The target is PTS sugar transporter subunit IIA from Clostridia: MAGIQLHTDADLVEVSLEAETSEQVIRELGKRVLAKGYIDEEFIENLLAREKEFPTGLETVYPIAIPHVGGHCHKSFLAVAVLKKPVTFMAMEGTGKELDVRCVFLFGITDPQHQVEVLKKFIFAFREEENLKKIHEATEKNEILNILKTLLDDGLVVDNVVKEAKC

The starting binder is a nanobody, numbered sequentially along its chain: QVQLVESGGALVQPGGSLRLSCAASGFTVRYEPMRWYRQAPGKEREWVAGMVLDGLRLSYEDSVKGRFTISRDDARNTVYLQMNSLKPEDTAVYYCNVWYGGAYWGQGTQVTVSS

Computed backbone of the complex, before any changes:
Amino acid sequence: MAGIQLHTDADLVEVSLEAETSEQVIRELGKRVLAKGYIDEEFIENLLAREKEFPTGLETVYPIAIPHVGGHCHKSFLAVAVLKKPVTFMAMEGTGKELDVRCVFLFGITDPQHQVEVLKKFIFAFREEENLKKIHEATEKNEILNILKTLLDDGLVVDNVVKEAKC
Amino acid sequence: QVQLVESGGALVQPGGSLRLSCAASGFTVRYEPMRWYRQAPGKEREWVAGMVLDGLRLSYEDSVKGRFTISRDDARNTVYLQMNSLKPEDTAVYYCNVWYGGAYWGQGTQVTVSS
Repeated sequence: MAGIQLHTDADLVEVSLEAETSEQVIRELGKRVLAKGYIDEEFIENLLAREKEFPTGLETVYPIAIPHVGGHCHKSFLAVAVLKKPVTFMAMEGTGKELDVRCVFLFGITDPQHQVEVLKKFIFAFREEENLKKIHEATEKNEILNILKTLLDDGLVVDNVVKEAKC
Repeated sequence: QVQLVESGGALVQPGGSLRLSCAASGFTVRYEPMRWYRQAPGKEREWVAGMVLDGLRLSYEDSVKGRFTISRDDARNTVYLQMNSLKPEDTAVYYCNVWYGGAYWGQGTQVTVSS
């Protein structure tokens, strides 16, 4: 929806992340976002607490997870990992069902009142199983970035990784 | 201030029905994951039903499927649990639960099913 823009770049995308647990995935992506200055350490701990109590696994043909928390975020962002091996996330319905997740979409929003709009965009974009299949099969970060830009359109800003100018 | 207040618990006979309410303030229930839990005497709190994604996904613990229905009234900012065909094993304190910048719980409402 208009007015919500998630920032991402090649530093926030991993095409083959190795991890054993959902906590490791969240911490690894969170460290990258922390390095961008978009969050502080408290945000990562809040993500972990949220995921434990209100998990974000979404059961589709290609199960995904969408870790997120409202607030304590300095810039709205999206970080993405395609996992080398499936990692267990729990289903968001709270059933206790375990999902073998290969794609993780971790995001934060500066204005939590719009969090539901972002969630709805993810659900809509990933209704089409072919979109997830393309992401699963991607071998380069730019492939994932291009797919996400197409799916999220004006809801995603792909920033250039800017090298500090040499004088 | 985030607050959840459960109501509607009562003593009912087996086979009876009750509707529990969870009135929310300080946030909009439509946009947040909402759940019902219950705790029988001497037992751990257990998940009963959930509503996520603006009500697009509803879920139930196996022993209550087909008997319990979670629903929402957006105008009243209230989540409901309709409980039909009640059994003695449904006797518990029922809690609603939300995540809104932290986990919040109501005070609970007692449901007792006995002849």

Every structure and binding outcome here is computed, and none has been measured.

The first trial is V52D, in the binder's CDR2, where Val52 rests against the target's Met92. When it is introduced, the predicted complex is tighter, so the mutation stays. Asp52 keeps the Met92 contact, while the binder's Arg35 gains a hydrogen bond to that methionine's backbone and its Trp47 reaches the target's Glu93. The benefit may come from these neighbors settling in.

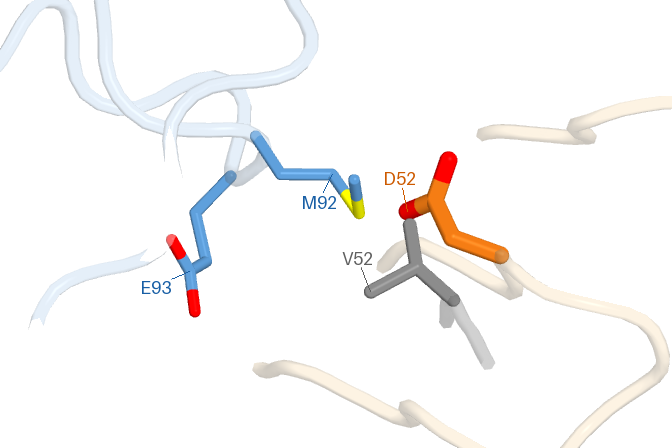
V52D near the target's Met92 and Glu93, with the old side chain gray, the new one orange and target residues blue. The close-ups each come from a single predicted structure, whose polar contacts are dashed; the discussion ignores those that don't recur across predictions.

Next is M34A, at a CDR1 methionine with no steady target contact. Given M34A, the variant is expected to outbind the best design so far, and it is carried forward. Ala34 only grazes the target's Phe54, but the binder's Ala103 now meets the target's Glu53, suggesting an indirect effect.

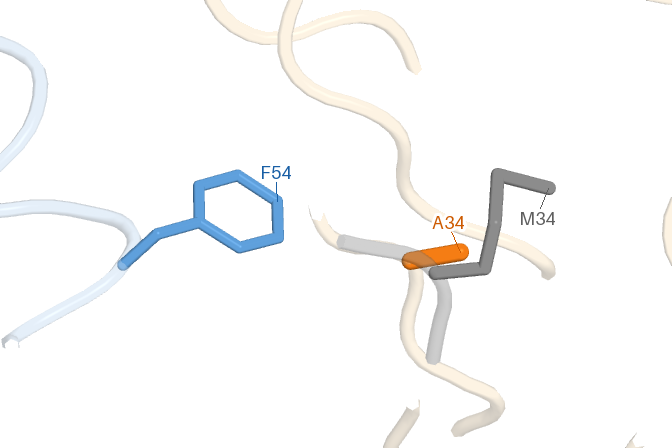
M34A with the target's Phe54.

D54S changes a CDR2 aspartate that lies against the target's Gln115 and Val116 and hydrogen-bonds to both. The result is likely a poorer binder. The pose shifts, and Ser54 touches the target's Ile123 instead. Serine may be too small to make up for the lost contacts.

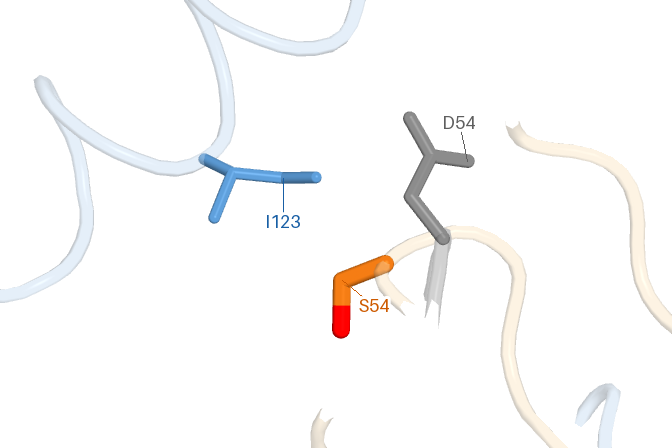
D54S beside the target's Ile123, with the old binder laid onto the new pose.

W99M replaces a CDR3 tryptophan spread across the target's Ala49, Arg50, Glu53 and Phe54. In silico, it should lower affinity. Met99 keeps only Arg50 and Phe54, probably because a slim chain cannot cover as much of this surface as a broad ring.

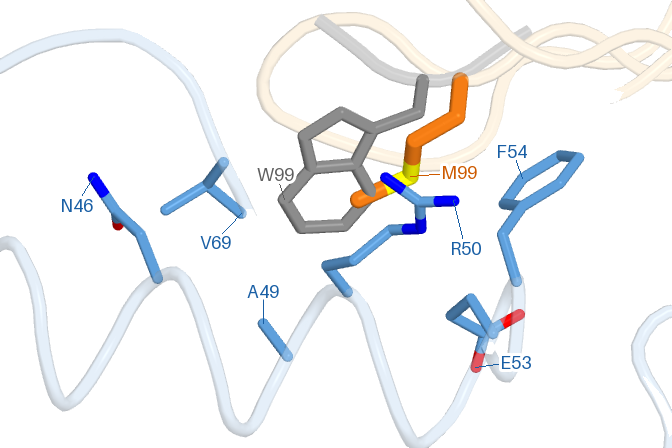
W99M with target residues including Ala49, Arg50, Glu53 and Phe54.

Next door, V98Q alters a valine that just brushes the target's Phe54. Once it is in the sequence, affinity is predicted to be lower. Gln98 makes equally little contact, yet the pose shifts and the binder's Tyr31 leaves the target's Pro112 and Gln113. Valine may help hold CDR3 in shape.

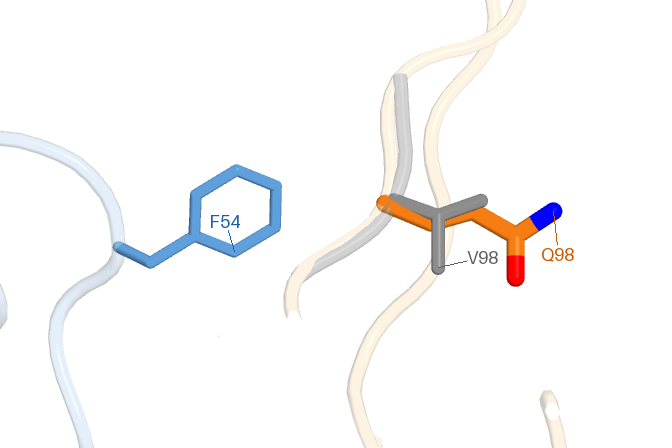
V98Q near the target's Phe54, with the old binder laid onto the new pose.

D52R reverses the binder's charge beside the target's Met92. Built from the best design so far, this variant is modelled as a far weaker binder. Arg52 hydrogen-bonds to the target backbone at Phe54, Pro55 and Met92, but sits close to the target's Arg50, and the binder's Arg35 loses its bond to Met92. Repulsion between like charges plausibly outweighs the gains.

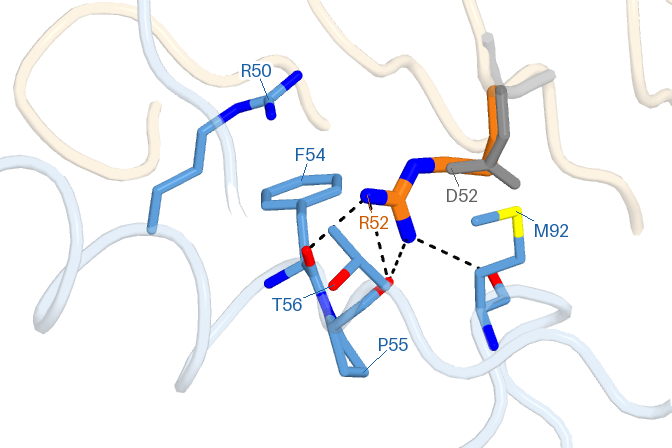
D52R among the target's Arg50, Phe54, Pro55 and Met92.

D52V restores valine at that same Met92 contact, now with Ala34 present. With this mutation, the computed complex is weaker. Val52 still touches Met92, but the binder's Arg35 trades its backbone bond there for one to the target's Glu53. This mirrors the first trial, suggesting that aspartate helps position its neighbor.

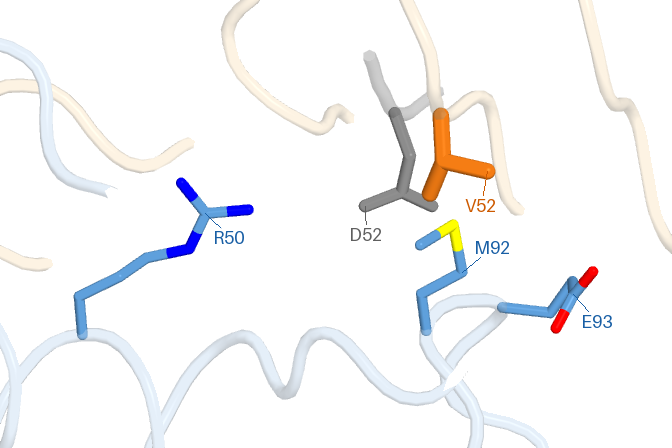
D52V with the target's Arg50, Met92 and Glu93.

D54M puts a long, nonpolar side chain in place of the aspartate bonded to the target's Gln115 and Val116. The variant is expected to roughly equal the best design so far, and is not kept. In a shifted pose, Met54 meets the target's Leu58 and Ile123, while the binder's Glu32 takes up a bond to Gln115. These contacts may compensate where serine's could not.

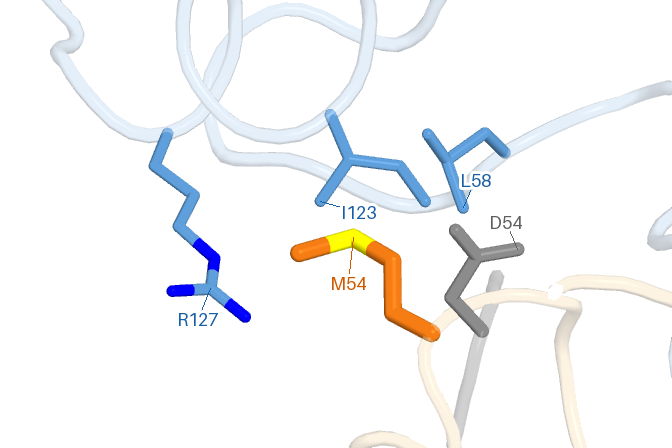
D54M with the target's Leu58, Ile123 and Arg127, the old binder laid onto the new pose.

Y31A trims a CDR1 tyrosine that leans on the target's Pro112 and Gln113 and bonds to Gln115 through its own backbone. This likely makes a poorer binder. The pose shifts, leaving Ala31 barely within reach of the target's Gln115, Val116 and Leu119. A methyl group seems insufficient to anchor the loop.

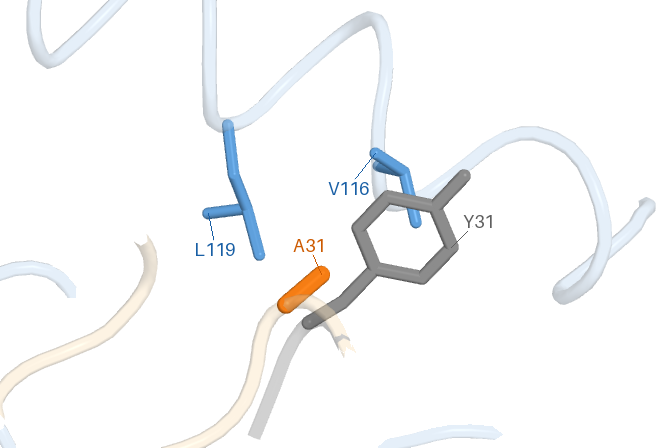
Y31A near the target's Val116 and Leu119, with the old binder laid onto the new pose.

Y31N swaps the same ring, at the target's Pro112 and Gln113, for a small amide. In silico, affinity should hardly change, and Tyr31 stays. Asn31 preserves the Gln115 bond and hydrogen-bonds to the backbone of Pro112, apparently making up for the lost ring.

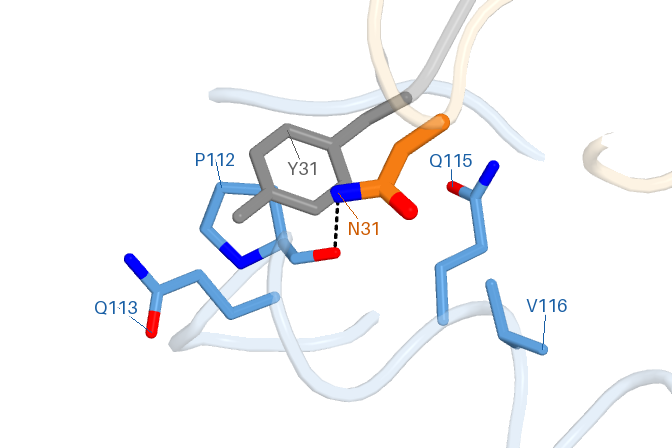
Y31N with the target's Pro112, Gln113, Gln115 and Val116.

R57I removes a CDR2 arginine that touches the target's Leu58 and forms a salt bridge with its Glu93. Once it is in place, predicted affinity is higher, and this becomes the best design so far. Ile57 nestles against Leu58 and the target's Met92, and the binder's Asp52 gains a salt bridge with the target's Arg50. A nonpolar side chain probably suits this greasy patch, though the new bridge may contribute too.

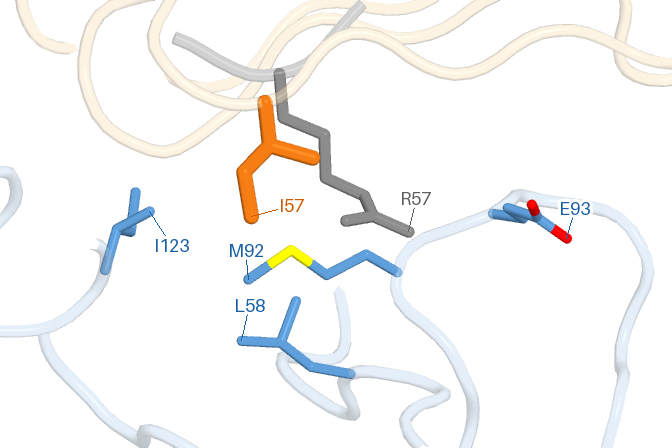
R57I with the target's Leu58, Met92, Glu93 and Ile123.

D52V returns, now that Asp52 both touches the target's Met92 and pairs with its Arg50. Built on the Ile57 design, the variant is predicted to bind far more weakly. Val52 keeps Met92 but cannot form the salt bridge, and the binder's Arg35 again loses its Met92 bond. The same mutation costs more than before, plausibly because the aspartate now does more.

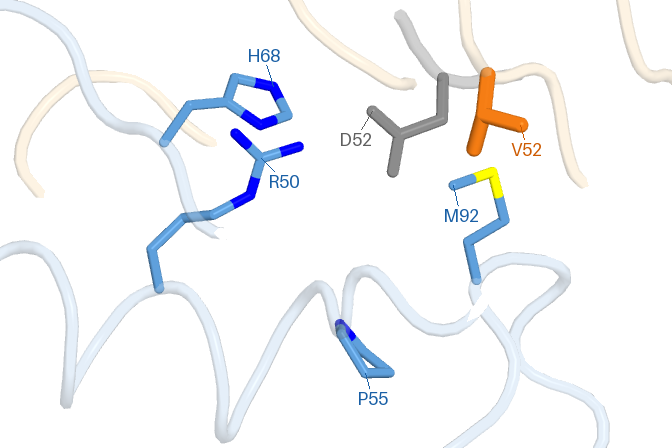
D52V with the target's Arg50, Pro55, His68 and Met92.

W99I puts a branched side chain where tryptophan covers the target's Ala49, Arg50, Glu53 and Phe54. When it is introduced, the modelled complex is much weaker. Ile99 retains only Glu53 and Phe54. As with methionine, being hydrophobic seems no substitute for the ring's breadth.

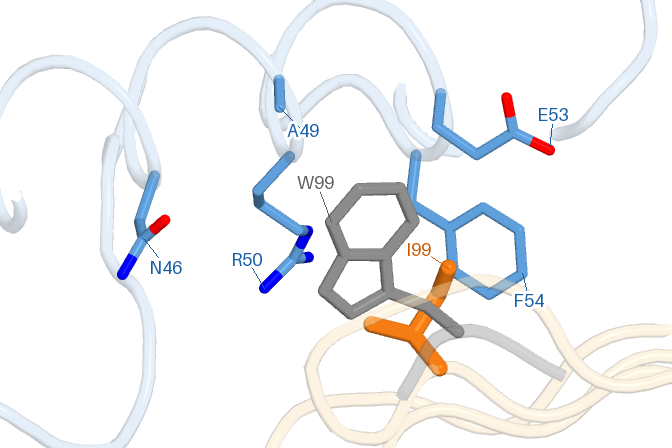
W99I with target residues including Ala49, Arg50, Glu53 and Phe54.

R35L changes a CDR1 arginine that lies against the target's Phe54 and hydrogen-bonds to the backbone of its Glu53 and Met92. Given R35L, binding is expected to fall short of the best design so far. Leu35 still touches Phe54, but its side chain cannot donate hydrogen bonds, which likely explains the loss.

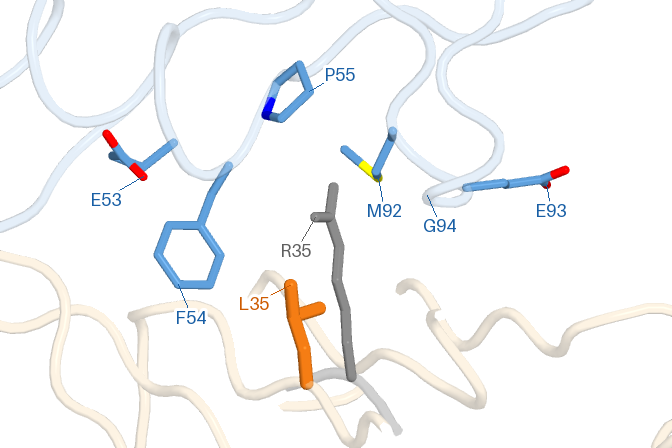
R35L with target residues including Glu53, Phe54 and Met92.

Y31D places a negative charge where the tyrosine meets the target's Pro112 and Gln113. This is likely a poorer binder. Asp31 only skims Pro112. Unlike asparagine, a charged aspartate side chain has no hydrogen to offer that proline's carbonyl, so probably nothing replaces the ring's contribution.

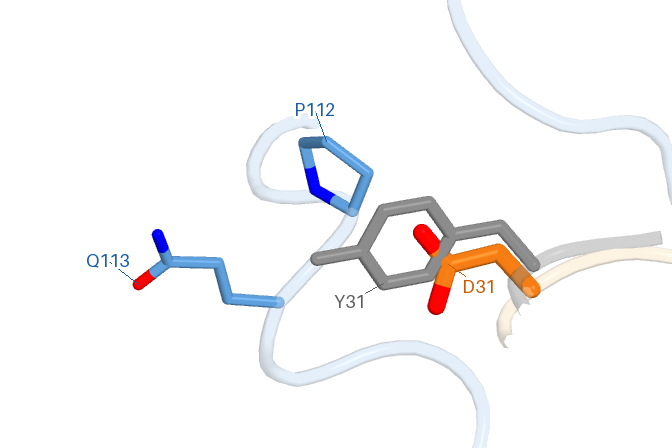
Y31D with the target's Pro112 and Gln113.

The best design overall carries M34A, V52D and R57I. It is predicted to bind far better than the start, though its modelled interface is only moderately confident: QVQLVESGGALVQPGGSLRLSCAASGFTVRYEPARWYRQAPGKEREWVAGMDLDGLILSYEDSVKGRFTISRDDARNTVYLQMNSLKPEDTAVYYCNVWYGGAYWGQGTQVTVSS

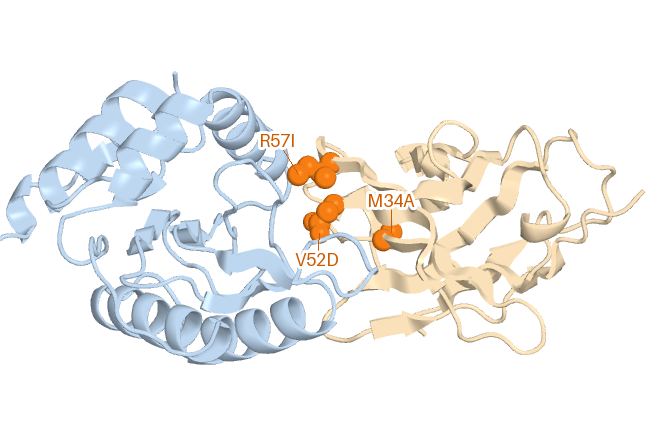
The final complex, with the target pale blue, the binder pale orange and the changed side chains as orange spheres.

For this target, the predictions favor a broad aromatic ring at binder position 99, covering the target's Ala49, Arg50, Glu53 and Phe54. They favor arginine at 35 to bond with the target backbone, aspartate at 52 to pair with the target's Arg50, and isoleucine at 57 against its Leu58 and Met92. In the final model, the binder's Trp47, Leu53 and Leu56 add further packing, although none was varied.

Binder position 31 accepts tyrosine or asparagine, position 54 aspartate or methionine, and the barely contacting positions 34 and 98 do better with alanine and valine, respectively. The changes predicted to cost most are arginine or valine at 52 and isoleucine at 99. Also best avoided are methionine at 99, leucine at 35, alanine or aspartate at 31, serine at 54 and glutamine at 98.